# Interface mutations in a minibinder against a Hymenobacter ASCH/PUA protein

The target is an ASCH/PUA domain-containing protein from Hymenobacter, possibly a single domain of it: MTTSLTSYSDAIAPQFQITDPTHRQTHDLKTWPECFAAVKAGNKPFDVRRNEENFQVGDLLMLREFDPDTEQYTGRTITRWVSYVLQGGLFGVQPDWCVLGFSELAPIPTGMTDIRLW

The starting design is a helical minibinder of 72 residues: GLSEREKARLRRQAKQLLYFAKRAREAGRPDPKLDRAIEGFFEEVDDRAEERGQPKPSEPVAPYRELWRRLQ

Here is the predicted structure of the unmutated complex.
Amino acid sequence: MTTSLTSYSDAIAPQFQITDPTHRQTHDLKTWPECFAAVKAGNKPFDVRRNEENFQVGDLLMLREFDPDTEQYTGRTITRWVSYVLQGGLFGVQPDWCVLGFSELAPIPTGMTDIRLW
Amino acid sequence: GLSEREKARLRRQAKQLLYFAKRAREAGRPDPKLDRAIEGFFEEVDDRAEERGQPKPSEPVAPYRELWRRLQ
């Protein structure tokens, strides 16, 4: 058994609730090549879009690169976890929109420090 | 190649994704979108490895690819 983050996890993600893992949503997001490259480089850890899918912290995002010149998906994808949702209506963000913060690793909820696969 | 810190990060990413895939299957409710996101993760790893010219046998997530194959 590997000791992992316990007290740090409790401090970093106070809003992240332990939810039933079988109800985790995964969202397909069309992503323009320039944005895709920036996310891949670690320079763009967020996305701004209409909140049509009820995005929640802990959801997965499949960012699918879409080339607007060819009007085709390139086949490249990036997988990220939603780490924060700023719902619109504040800070100049339109009410039907949101800012999705995301990360390569799941937000660490209380309890995930004991994850064992096998 | 990859630093030990980068390898550890990749293993943690794979482990987290497979954890949820395994839990969904144990509950009798496999999630096809989660499965596709897992495939996307491995594709991202492959894409970055190709850019670096990395040999396949030294890949840090190889054990997790095997576990993923067995889950399917």

The site centers on target strands carrying T26, L60, M62 and T77 through W81, flanked by helical K40 and by loops that include P21 to R24, E104 to A106 and the C-terminal tail. Binder helix 1 runs past W81 and these loops, helix 2 crosses the strands toward K40, and helix 3 meets the tail.

All structures and effects on binding described here come from computational prediction, not from experiment. Each variant is made from, and compared with, the working design, meaning the best one so far.

## 1. E44R

E44R is predicted to be strongly deleterious. In the starting design, E44 on binder helix 2 lies against target I78 and forms a salt bridge with target R80, although target E104 is also close. The arginine keeps neither contact and only grazes target T77. Binder A37 loses its backbone hydrogen bond to target T79, and binder R48 leaves target K40. New contacts elsewhere, including a hydrogen bond from binder D31 to target T26, do not compensate. A positive charge facing R80 plausibly unsettles helix 2.

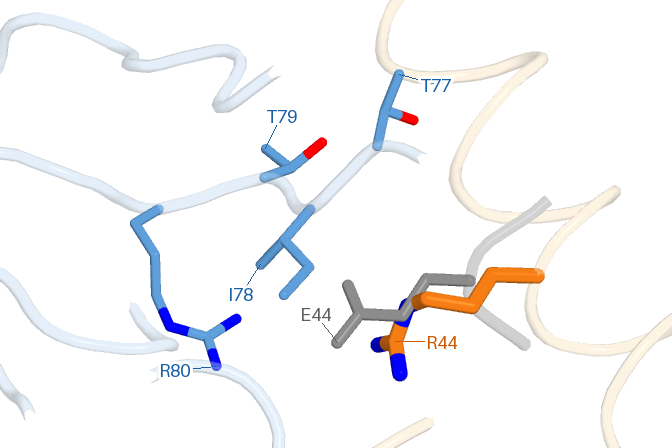
Close-up of E44R with target T77, I78, T79 and R80, showing the old side chain in gray, the new one in orange and target residues in blue. Each close-up shows one of several predicted models, with close polar atoms joined by dashes; the text counts only contacts that most of the models share.

## 2. K22D

K22D gives a predicted loss. K22, on binder helix 1, rests against L117 and W118 at the end of the target's tail, whereas aspartate reaches only W118. The long aliphatic stem of lysine probably suits these hydrophobic residues better than a short side chain that holds its charge close to the backbone.

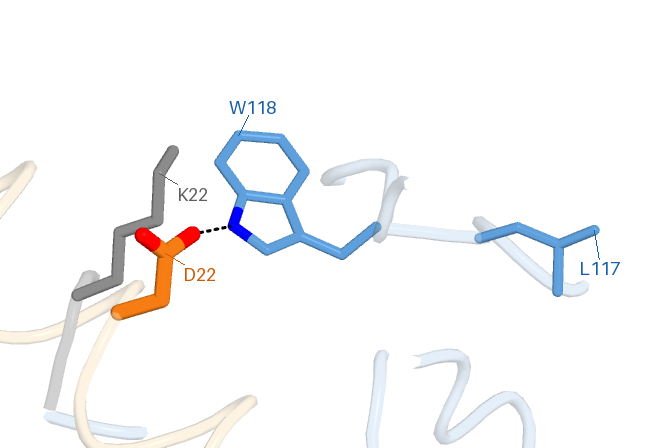
Close-up of K22D with target L117 and W118.

## 3. K33T

A large predicted loss follows from K33T. Both lysine and threonine at this helix 2 position contact target T26, and the only contact that disappears is between binder R23 and target P21. The contacts do not explain an effect of this size. Threonine has less reach and, being β-branched, is less suited to a helix, either of which may contribute.

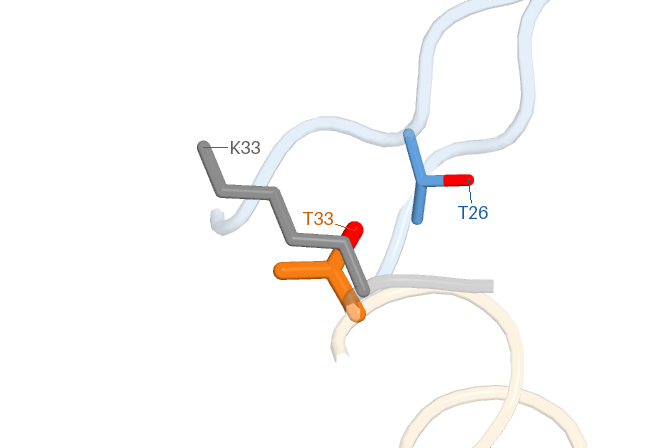
Close-up of K33T with target T26.

## 4. E44F

E44F is predicted to be very harmful. The model cannot place this variant on the target with confidence, so no new contacts can be assigned. Phenylalanine might in principle cover target I78, but it cannot pair with target R80 as glutamate does. A bulky nonpolar ring seems a poor match for this partly charged patch.

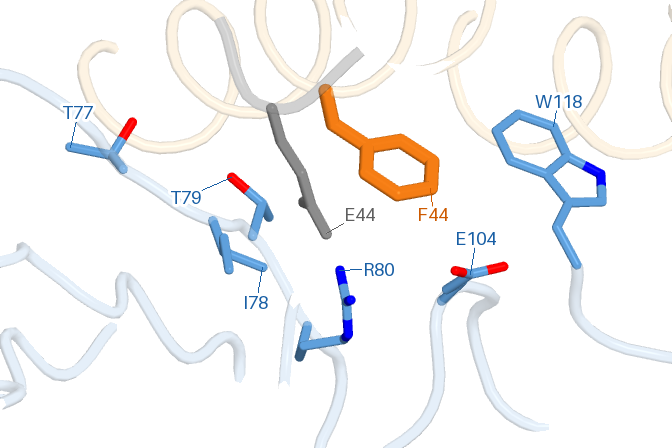
Close-up of E44F with target T77, I78, T79, R80, E104 and W118.

## 5. E44Q

E44Q is also predicted to be strongly deleterious. Glutamine has nearly the shape of glutamate but no charge: the salt bridge with target R80 disappears, and the side chain only brushes target T77 and I78. Binder R48 again leaves target K40, and binder K15 leaves target L117, while binder Y19 picks up target T113. So conservative a mutation suggests that the carboxylate itself matters, beyond the space it fills.

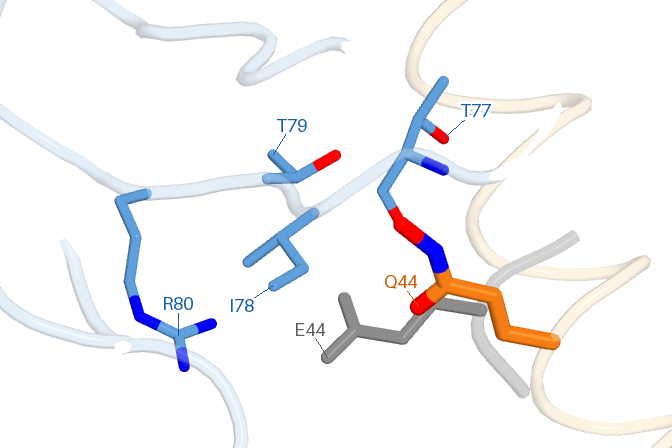
Close-up of E44Q with target T77, I78, T79 and R80.

## 6. Q16I

For Q16I, the prediction is a large loss. Q16, in the middle of binder helix 1, contacts target L105 and A106 and forms a hydrogen bond with the A106 backbone. Isoleucine touches A106 and target I108 but gives up L105, and its side chain cannot form hydrogen bonds. Binder Q13 and R48 make new polar contacts with target E104, which do not offset the change. The glutamine amide probably fixes helix 1 against this loop in a way that nonpolar contact does not.

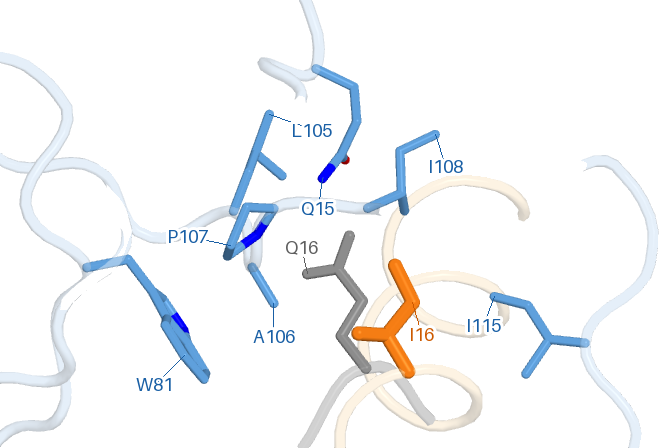
Close-up of Q16I with target Q15, W81, L105, A106, P107, I108 and I115.

## 7. Q13R

Q13R is predicted to be beneficial. Q13, on binder helix 1, lies along target E104 and L105. Arginine preserves both contacts and adds a salt bridge with E104, which already pairs with binder R9. The new charge also sits near target R80, and binder F20 loses contact with target P21, but the added ion pair appears to outweigh these costs. Q13R is carried forward into the working design.

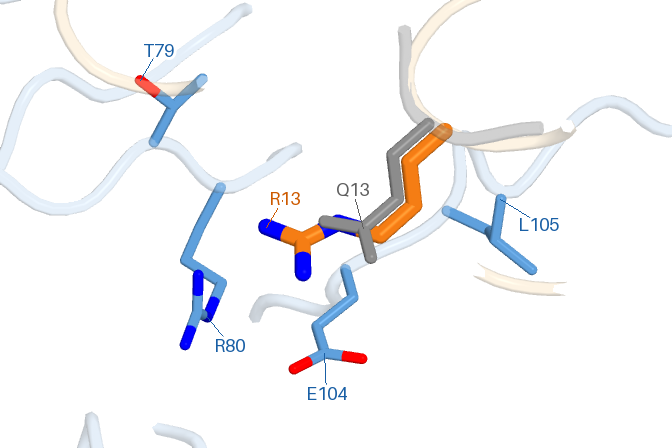
Close-up of Q13R with target T79, R80, E104 and L105.

## 8. E44Q

Repeated in the presence of R13, E44Q again produces a large predicted loss. In the working design, E44 still contacts target I78 and pairs with target R80; with glutamine, the model finds no reliable arrangement of the complex. The added salt bridge on helix 1 therefore does not make the glutamate on helix 2 dispensable.

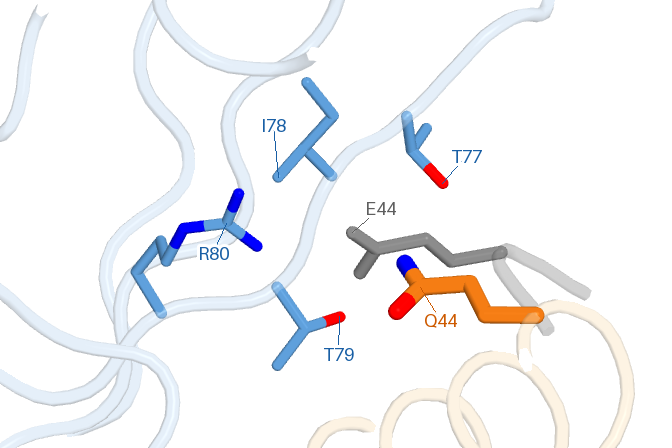
Close-up of E44Q with target T77, I78, T79 and R80.

## 9. G40A

G40A yields a predicted gain. G40, on binder helix 2, has only marginal contact with target T77 and T79, whereas the alanine methyl group sits against T77. Binder R13 also gains a hydrogen bond to T79. In exchange, binder A37 and F41 lose their backbone hydrogen bonds to T79, and binder D47 loses its salt bridge with target K40.

Alanine probably fills a small gap over the strand, and it also favors a helix more than glycine does, although the two effects cannot be separated here. The working design now carries Q13R+G40A.

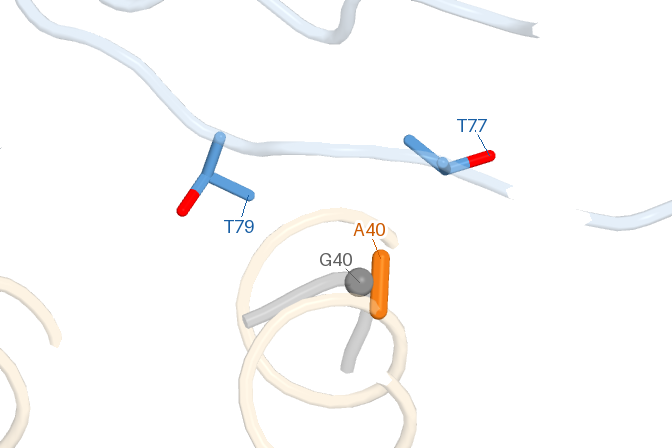
Close-up of G40A with target T77 and T79.

## 10. E44I

E44I is predicted to be severely deleterious. In the current working design, E44 contacts target I78 but no longer shows the salt bridge with target R80, so a hydrophobic replacement might seem compatible. The isoleucine variant nevertheless has no dependable modelled placement. Loss of that particular bridge cannot be the whole explanation at this position. All the replacements remove a negative charge near target R80 and binder R48, so a broader electrostatic role is a reasonable inference.

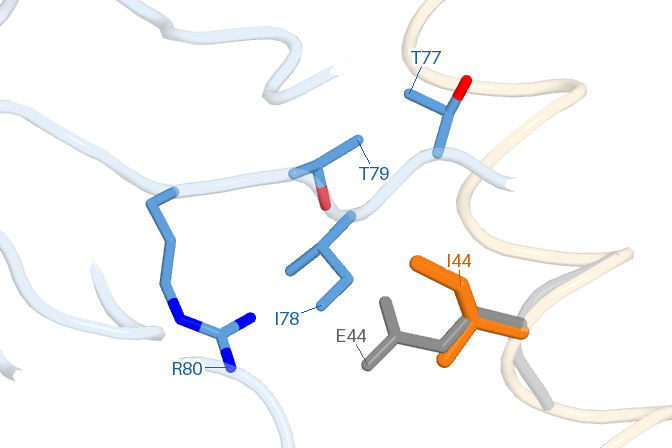
Close-up of E44I, laid onto the earlier design's pose, with target T77, I78, T79 and R80.

## 11. R12L

R12L is predicted to be neutral. R12, on binder helix 1, contacts target L105 without forming a salt bridge, and leucine makes the same contact. The position seems to need only some aliphatic surface, which either side chain supplies. The working design keeps R12.

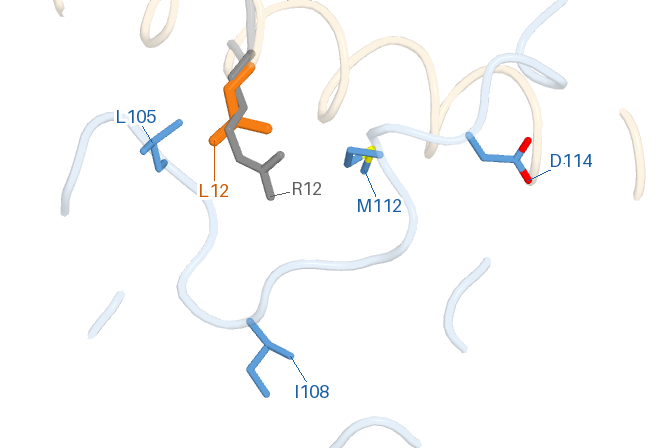
Close-up of R12L with target L105, I108, M112 and D114.

## 12. L17M

The prediction for L17M is essentially no change. L17, on binder helix 1, sits against the hydrophobic strand residues L60 and W81 of the target. Methionine retains L60 but not W81, while binder Y19 gains contact with target P21. A flexible nonpolar side chain of similar size appears to be an adequate substitute, but it offers no advantage and L17 stays.

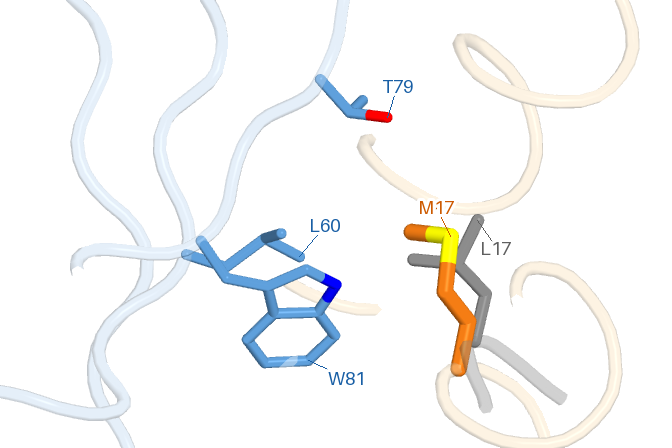
Close-up of L17M with target L60, T79 and W81.

## 13. K15H

K15H is predicted to be harmless, though not helpful. In the working design, K15 on helix 1 forms a salt bridge with target D114, touches target I115 and hydrogen bonds to its backbone. Histidine loses the salt bridge but keeps the hydrogen bond, adds another to the backbone of target T113, and contacts T113 and L117. Binder Y19, Y64 and L67 also gain contacts with the tail. These different arrangements apparently balance out, and the mutation is not carried forward.

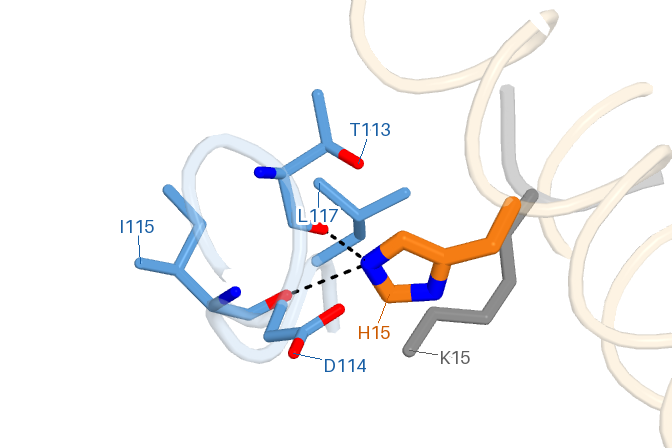
Close-up of K15H with target T113, D114, I115 and L117.

## 14. Q16L

Q16L is predicted to be highly harmful. Leucine contacts target W81, A106 and I108, but loses target L105 and the hydrogen bond to the A106 backbone. One turn away, binder R13 loses contact with L105 and a hydrogen bond to target T79. Leucine suits helices well, so the β-branching of isoleucine is unlikely to account for the earlier result alone. The shared loss of the amide and of the L105 contact fits both variants better.

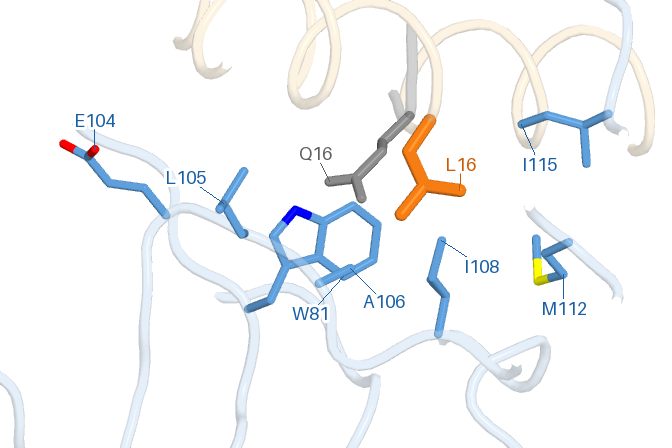
Close-up of Q16L with target W81, E104, L105, A106, I108, M112 and I115.

## 15. Y19L

Y19L leads to a predicted loss. Y19, on binder helix 1, lies against target I115. Leucine keeps that contact and adds target L117, while binder R13 loses a hydrogen bond to target T79. The local contacts do not account for the result. The broad aromatic ring may cover the tail better, or the mutation may shift the helix enough to disturb R13.

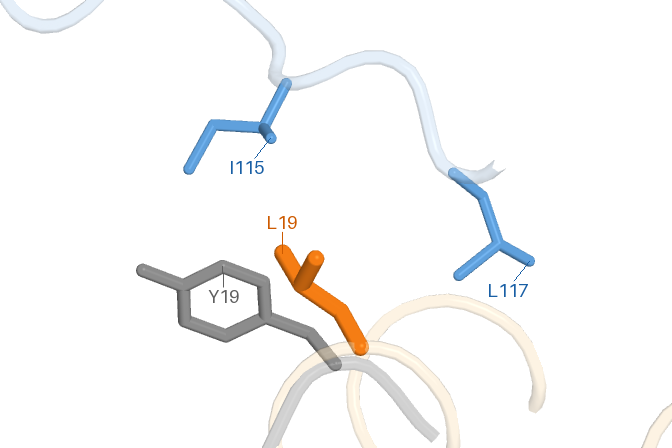
Close-up of Y19L with target I115 and L117.

## 16. E51K

E51K is predicted to be deleterious. E51, near the end of binder helix 2, forms a salt bridge with target K40. Lysine instead brings a positive charge close to target K40 and R76, and binder R48 loses its contact and hydrogen bond with K40. Binder D47 regains its salt bridge with K40, but this apparently does not offset the repulsion. The working design keeps E51.

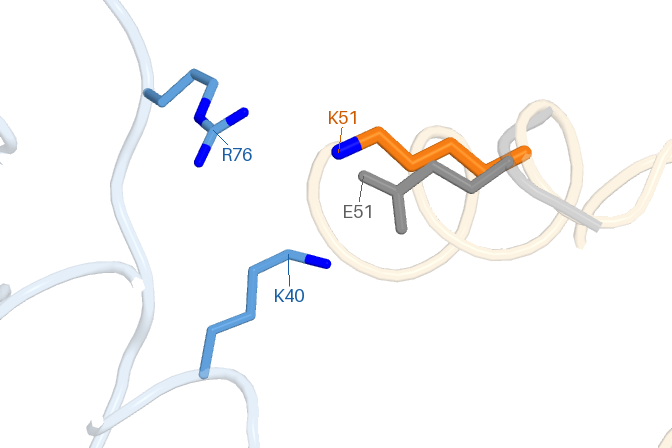
Close-up of E51K with target K40 and R76.

## Final design

The best design overall is Q13R+G40A: GLSEREKARLRRRAKQLLYFAKRAREAGRPDPKLDRAIEAFFEEVDDRAEERGQPKPSEPVAPYRELWRRLQ

Its predicted binding is much better than that of the starting design, and its interface is modelled with confidence. Binder R13 pairs with target E104 and hydrogen bonds to target T79, while binder A40 rests against target T77.

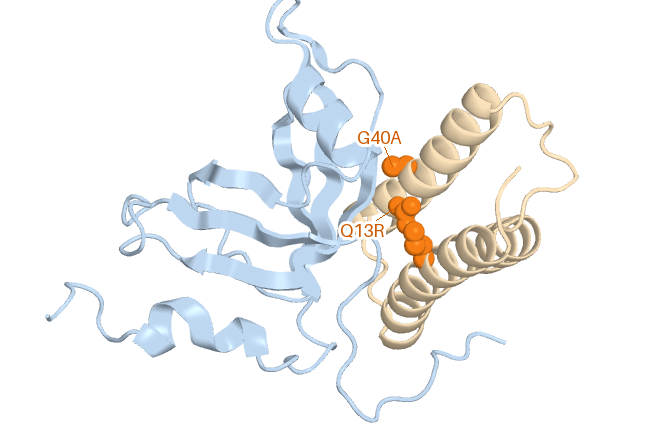
The whole final complex, with the target in pale blue, the binder in pale orange and the side chains that differ from the start as orange spheres.

## What the target wants from a binder

The predictions favor charges arranged to complement the site: arginine at binder position 13 beside target E104, glutamate at 44 over target I78 and near R80, and glutamate at 51 facing target K40. They also favor glutamine at binder 16, which hydrogen bonds to the target A106 backbone, and alanine rather than glycine at binder 40.

Binder K22 and Y19 are preferred against the target's tail. So is K33 beside target T26, where it also pairs with target D28 in the final model. There is more latitude at binder position 12 (arginine or leucine), 15 (lysine or histidine) and 17 (leucine or methionine).

The predictions argue most strongly against replacing binder E44, even with glutamine, exchanging Q16 for an aliphatic residue, or shortening K33 to threonine. They also disfavor a positive charge at 51, aspartate at 22 and leucine at 19. None of the polar-to-hydrophobic mutations tried here gives a predicted gain, even when it reaches additional target residues.